Researcher: How does a minibinder grip a surface that mixes greasy side chains with charges and backbone groups that water already satisfies? That is the problem at this site on a DHHA1 domain-containing protein from Rickettsieae.

The target: MSERSVHEVREHANAPKFCGANSSNHLSIQFIYKLVHNLDTKVLRLSAQRIVDKSDNLVIVYIGMPDLQGKLSITIAVSKEISNKVHAGNLAKEVSVFLGGSGGGGQANIAQAGGTDVSKVGKLQDMIRELLSKF

The starting binder: MKIKLYARYYKNEFTGIYEFDFALVKDGKTIDDQGEESKDKEQLIKNAKQFAKIKGIKDVESLFVLKKDGYYKKIKLKQ

Modelled complex:
């Protein structure tokens, strides 16, 4: 990484906020949404399970972005304490269908599914926020 | 007004996985953001372009990457 020229930006005056930028919707349920690259779906599932197990009010959605194969992966984990109202398998089915997949499923607390339509990923986070806002 | 694309990244020292944070900023306000994970630090620019594309933002000319000194370094995305 070359440092031959430095472009200064006033960080504190107009520095961006990198997470929690959803000012139009204030969810009662904590929601982590990440696009993930070059990571094994088994790793994603284990990581998501570990994180939600430390919370009583968390939904995690990891979207595995395609490299050369054009397929999306979906990993959804839900804290056990809320999995009776936010069912990970049902949510994964809805997300999979939205992304052009066959509608996967899973358990109430953990689910994985697939999709094919990368062009819809940009709208997915807001779709999920809307679904979660009903609880 | 013109939308600017910002990034920061760090390596999770326990997993060895890079975490990329992207933000789209309009009129001094973050209008969208995305957390991403990747094994490959070198994919930062590619992933930033993909983020802008999947959000439907055309004509993003530069990526502003947060450096350790607290300033952003401007990187051109187009030739």
């Amino acid at each position: 990484m070359s440092e031959r020229s430095v472009h200064e930006v006033r960080e504190h005056a107009n520095a961006p906020k990198f997470c929690g930028a959803n000012s139009s919707n204030h969810l009662s349920i904590q929601f982590i949404y990440k696009l993930v690259h070059n990571l094994d779906t088994k790793v994603l599932r284990l990581s998501a399970q570990r994180i939600v197990d430390k919370s009583d009010n968390l939904v995690i959605v990891y979207i595995g972005m395609p490299d050369l194969q054009g397929k999306l992966s979906i990993t959804i984990a839900v804290s056990k304490e809320i999995s009776n109202k936010v069912h990970a398998g049902n949510l994964a089915k809805e997300v999979s269908v939205f992304l052009g997949g066959s509608g996967g499923g899973g358990q109430a607390n953990i689910a994985q599914a697939g999709g094919t339509d990368v062009s819809k990923v940009g709208k997915l986070q807001d779709m999920i926020r809307e679904l979660l806002s009903k609880f | 007004m013109k939308i600017k694309l910002y990034a920061r990244y760090y390596k999770n020292e326990f997993t060895g996985i890079y975490e990329f944070d992207f933000a789209l900023v309009k009129d001094g306000k973050t209008i969208d953001d995305q957390g991403e994970e990747s094994k490959d630090k070198e994919q930062l620019i590619k992933n930033a372009k993909q983020f802008a594309k999947i959000k439907g933002i055309k004509d993003v000319e530069s990526l502003f990457v947060l450096k350790k000194d607290g300033y952003y370094k401007k990187i051109k995305l187009k030739q």

Modeller: Every structure and outcome here reflects how a predictive model sees the interface, and none is a laboratory measurement. The starting binder has no reliable placement on the target.

Researcher: What does Gln50Ser + Lys73Val do, in the binder's helix and fifth strand?

Modeller: It is predicted to impair binding, so the starting design stays. Both side chains shrink and a charge goes, but neither design docks clearly enough to explain the result.

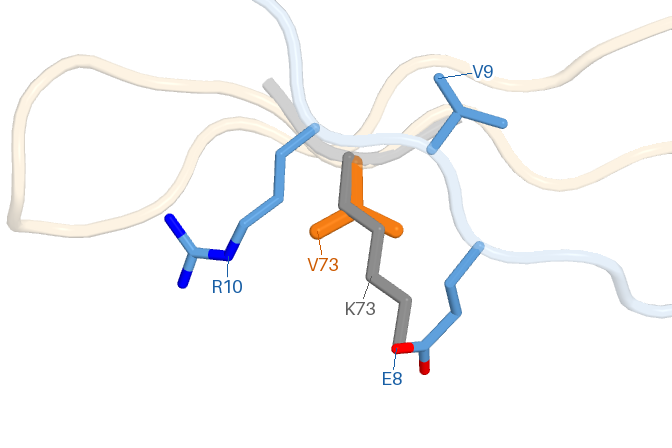
Lys73Val near target Glu8, Val9 and Arg10, with the old binder overlaid on the new pose, the old side chain gray, the new orange and target residues blue. In every panel, a dashed line is a polar contact in that particular model; a bond that most other predictions lack is treated as absent in the text.

Researcher: And Ile17Gln + Asp21Met, in the second strand?

Modeller: That comes out behind in the prediction and is dropped. One position turns polar and the other hydrophobic, still without a dependable pose to interpret.

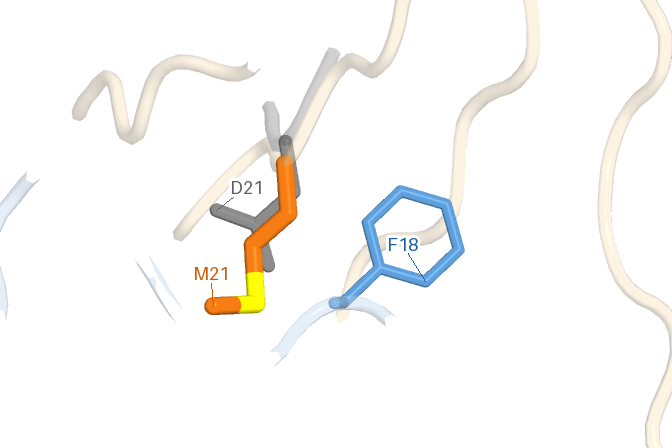
Asp21Met beside target Phe18.

Researcher: What about Gly35Ile + Glu36Val, in the third strand?

Modeller: Predicted affinity decreases, so neither is kept. Branched side chains generally suit strands, but the placement remains too uncertain to suggest a cause.

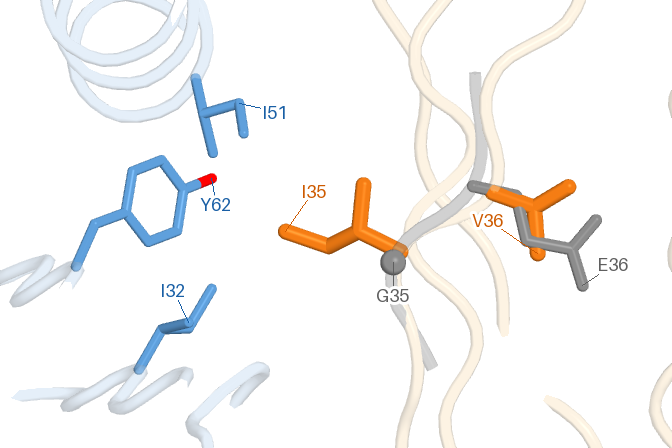
Gly35Ile + Glu36Val with target Ile32, Ile51 and Tyr62, the old binder overlaid on the new pose.

Researcher: And Ile54Leu, in the helix?

Modeller: It is predicted to improve binding, giving a new best design so far. A clear pose appears, with Leu54 against the target's helical Val118 and Val121. Moving the branch away from the backbone may suit the binder's helix or this hydrophobic patch.

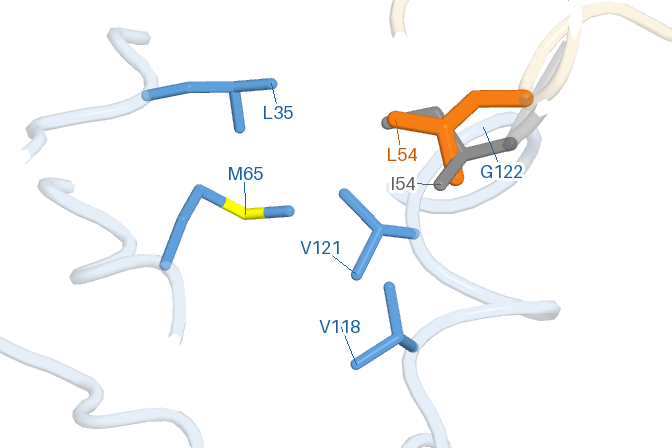
Ile54Leu among target Met65, Val118 and Val121.

Researcher: From there, what does Tyr6Ile + Asp33Trp do, in the first and third strands?

Modeller: It is predicted to be severely damaging and is discarded. Tyr6 lies against target Pro16 and Phe18, while Asp33 touches target Cys19 and hydrogen-bonds to the Gly20 backbone. With the edits, the pose becomes uncertain. Either the lost ring or the bulky tryptophan could be responsible.

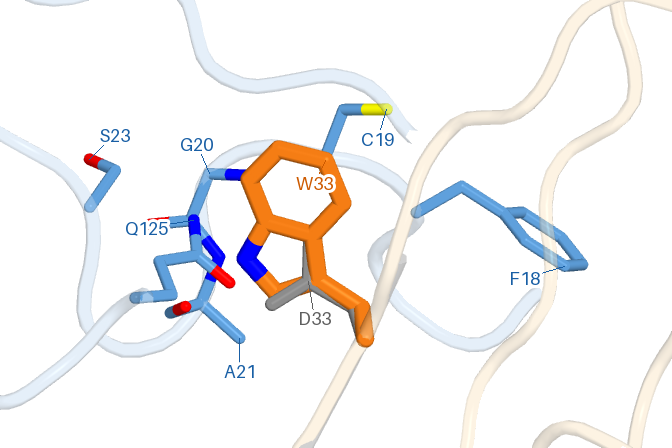
Asp33Trp near target Cys19, Gly20 and Ala21, the variant overlaid on the earlier pose.

Researcher: And Asn47Gln + Phe64Tyr, in the helix and fourth strand?

Modeller: Predicted affinity increases, and both carry forward. The longer Gln47 keeps contact with target His37 and adds a hydrogen bond to it. Tyr64 rests on target Val9, whereas Phe64 only grazes target Glu11. Binder Asp21 and Gly35 also engage target Gly20, while binder Thr30 leaves target Ala21. Neither edit can take sole credit.

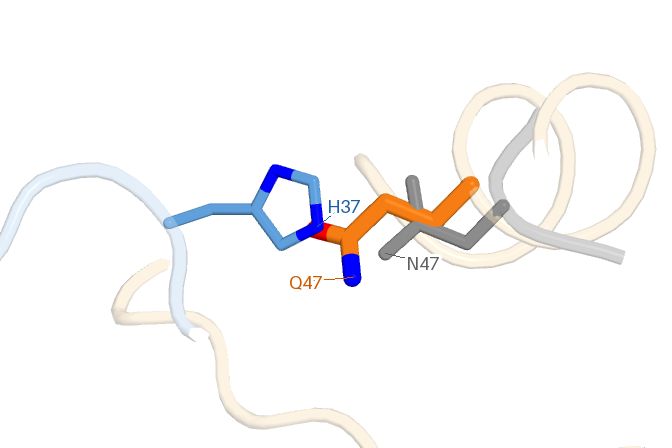
Asn47Gln beside target His37.

Researcher: What about Tyr6Phe alone?

Modeller: It is predicted to weaken binding, so tyrosine stays. The ring still meets target Pro16 and Phe18, but the hydrogen bond to target Glu11 goes. Binder Glu37 and Tyr64 also lose their packing against target Val36 and Val9, respectively, so the cost may reflect a wider shift.

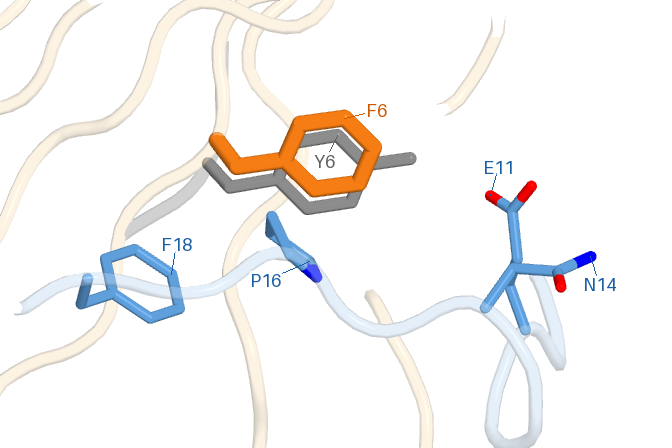
Tyr6Phe with target Glu11, Pro16 and Phe18.

Researcher: And Glu36Val + Glu37Leu, in the third strand?

Modeller: This step comes out ahead in the prediction and is kept. Val36 still touches target Leu35 but gives up a hydrogen bond to target His37. Leu37 loses the salt bridge to target Lys34, retains packing against the target's Lys34 and Val36, and reaches its Tyr62. Backbone pairing with target Leu35 and His37 survives. Covering hydrophobic surface beside paired strands plausibly outweighs the lost polar contacts.

Hydrogen bonds shift elsewhere too: binder Ser38 replaces Gln47 as a partner of target His37, and binder Asp33 gains one to target Ala21 as the contacts with target Gly20 recede. Glu36Val also belongs to an earlier losing pair, so its company seems to matter.

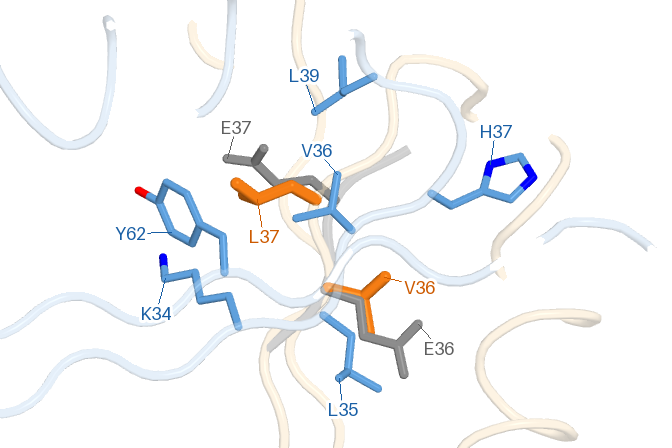
Glu36Val + Glu37Leu with target Lys34, Leu35, Val36, His37 and Tyr62.

Researcher: What does Leu54Ile + Asp69Glu do, in the helix and a loop?

Modeller: It is predicted to be tolerated, without displacing the best design so far. Ile54 keeps target Val121 and adds target Met65, while Glu69 loses the salt bridge to target Arg10. Leucine's earlier advantage may therefore depend on its surroundings.

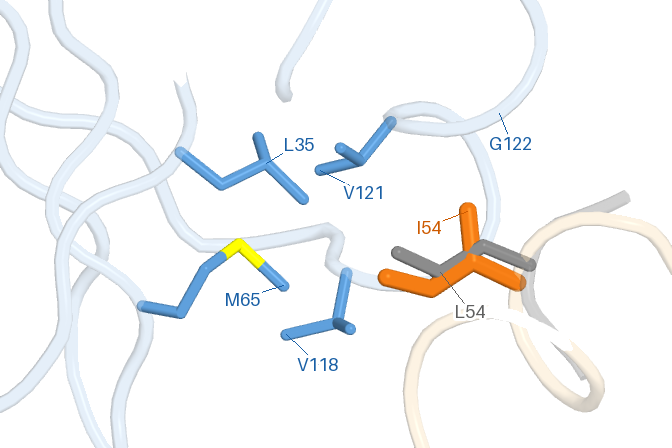
Leu54Ile among target Met65, Val118 and Val121.

Researcher: And Tyr64Phe + Asp69Lys?

Modeller: Predicted affinity is about level, and neither is adopted. The ring at 64 moves from target Glu11 to Val9, and binder Tyr72 gains a backbone hydrogen bond with that valine. Lys69 has no lasting contact, again suggesting that the bridge to target Arg10 is dispensable.

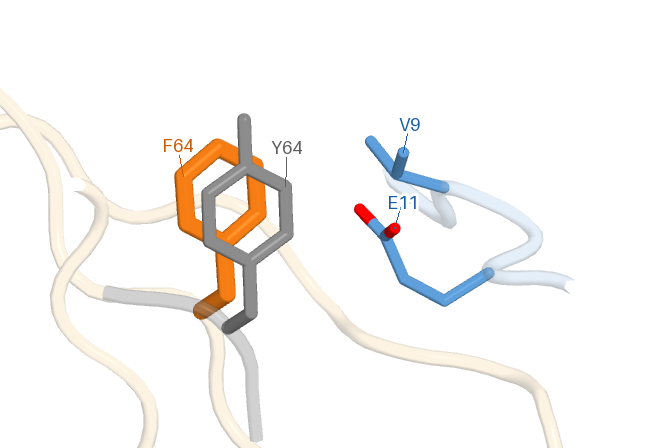
Tyr64Phe near target Val9 and Glu11.

Researcher: What about Gly35Pro + Gln50Val?

Modeller: The pair is predicted to be advantageous and carries forward. Pro35 adds packing against target Lys34 and preserves the backbone hydrogen bond with target Leu35, presumably through its carbonyl, since proline has no amide hydrogen. Where Gln50 only brushes target Met65, Val50 settles against target Leu68, as does binder Lys53. Binder Glu19 loses packing with target Lys34, and binder Ser38 its bond to target His37. Added nonpolar contact from either edit may explain the gain.

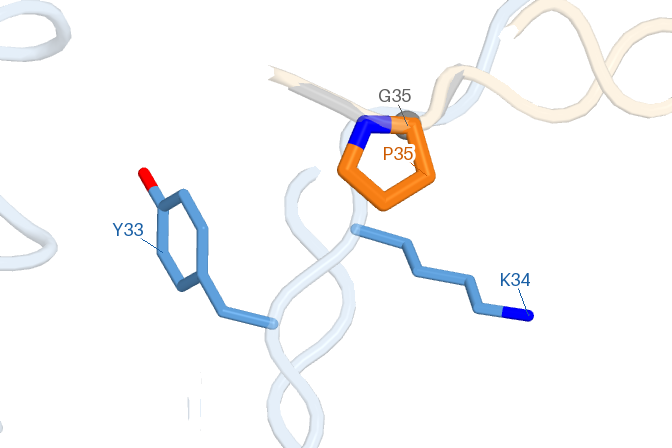
Gly35Pro beside target Tyr33 and Lys34.

Researcher: And Asn12Asp + Asp33Asn?

Modeller: Predicted binding hardly changes, so both are set aside. Position 12, in the first strand, has no persistent target contact either way. Position 33 trades its hydrogen bond to the target's Ala21 backbone for bonds to its Lys17 and Phe18 backbone, apparently an even exchange.

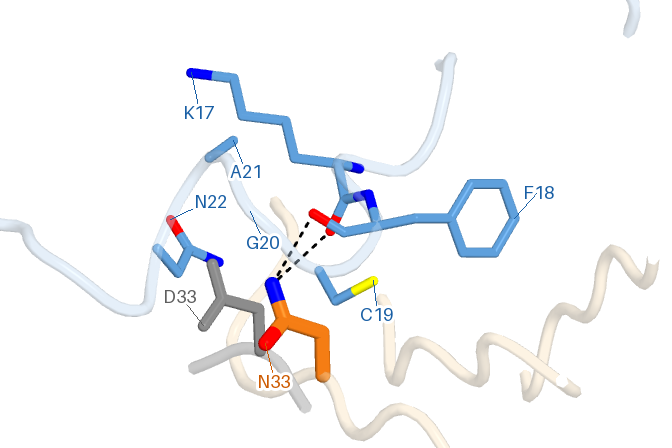
Asp33Asn with target Lys17, Phe18 and Ala21.

Researcher: What does Gln34Ile + Val36Ala do, in the third strand?

Modeller: Predicted affinity decreases sharply, and the pair is rejected. The contacts do not explain it: position 34 still touches target Tyr33 and Leu35, and position 36 still touches that leucine. Alanine might support the strand less well, but the edits are not separated.

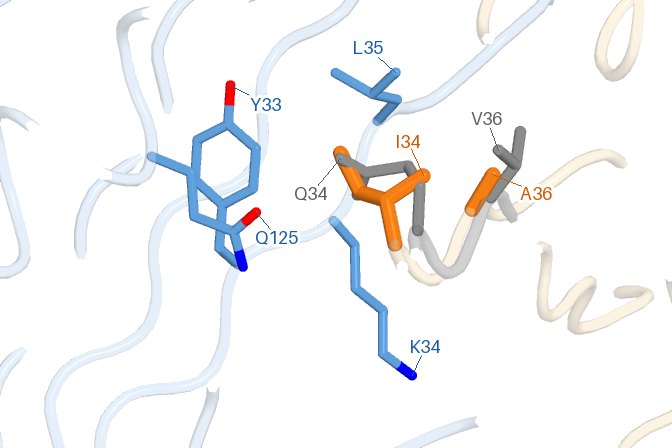
Gln34Ile + Val36Ala beside target Tyr33, Lys34 and Leu35.

Researcher: And Asp33Asn by itself?

Modeller: It is predicted to be neutral, and aspartate stays. Asn33 leaves target Ala21, bonds to the target's Lys17 backbone and touches its Phe18 and Cys19. This loop seems not to require a negative charge.

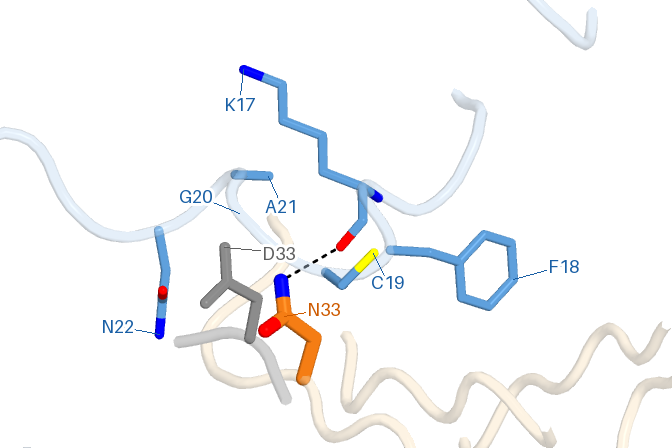
Asp33Asn near target Lys17, Phe18, Cys19 and Ala21.

Researcher: What about Asp33Ser + Pro35Asp?

Modeller: That comes out roughly even in the prediction and is not retained. Ser33 loses the bond to target Ala21 and merely skims the loop. Asp35 keeps proline's contact with target Lys34 and backbone bond with target Leu35, which may be why it is accepted. Binder Lys55 gains contact with target Gly122, while binder Lys73 leaves target Glu8.

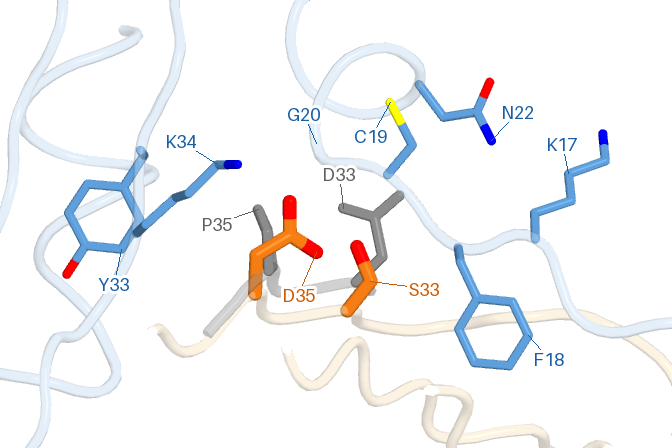
Asp33Ser + Pro35Asp with target Lys17, Cys19, Gly20 and Lys34.

Researcher: And Tyr6Phe + Gln43Ala?

Modeller: This step is predicted to be tolerated, leaving the best design so far unchanged. Phe6 loses the bond to target Glu11 but lies against target Pro16 and Phe18. In the helix, Ala43 largely withdraws from target His37, while binder Ser38 regains its bond there. That might compensate, or the tyrosine hydroxyl may matter less in this design.

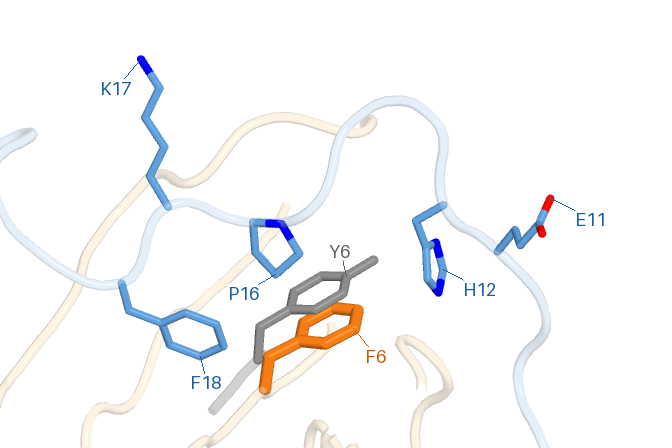
Tyr6Phe beside target Glu11, Pro16 and Phe18.

Researcher: Which design is best overall?

Modeller: The one carrying Gly35Pro + Glu36Val + Glu37Leu + Asn47Gln + Gln50Val + Ile54Leu + Phe64Tyr. It comes out far ahead of the start in the prediction, with a confidently modelled interface.

Its sequence: MKIKLYARYYKNEFTGIYEFDFALVKDGKTIDDQPVLSKDKEQLIKQAKVFAKLKGIKDVESLYVLKKDGYYKKIKLKQ

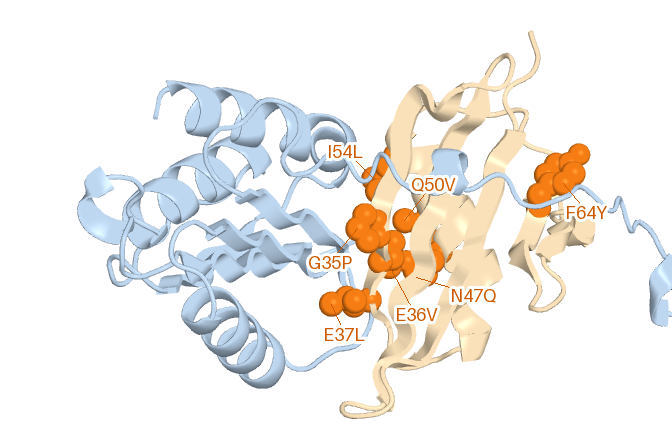
The final complex, with the target pale blue, the binder pale orange and side chains that differ from the start as orange spheres.

Researcher: So what does this target want from a binder?

Modeller: The predictions favor a strand whose positions 35 and 37 pair with the backbone of target Leu35 and His37. In the best design it carries Gln34, Val36 and a hydrophobic Leu37 reaching target Tyr62. Alongside it, they favor nonpolar helix residues at 50 and 54, facing target Leu68, Met65 and Val121, and an aromatic ring at 6 against target Phe18, with tyrosine the safer choice.

Binder position 33 accepts small polar side chains, 35 accepts proline or aspartate, 64 takes tyrosine or phenylalanine, and the charge at 69 appears unimportant. The predictions argue most strongly against removing the ring at 6 while adding bulk at 33, and against combining isoleucine at 34 with alanine at 36.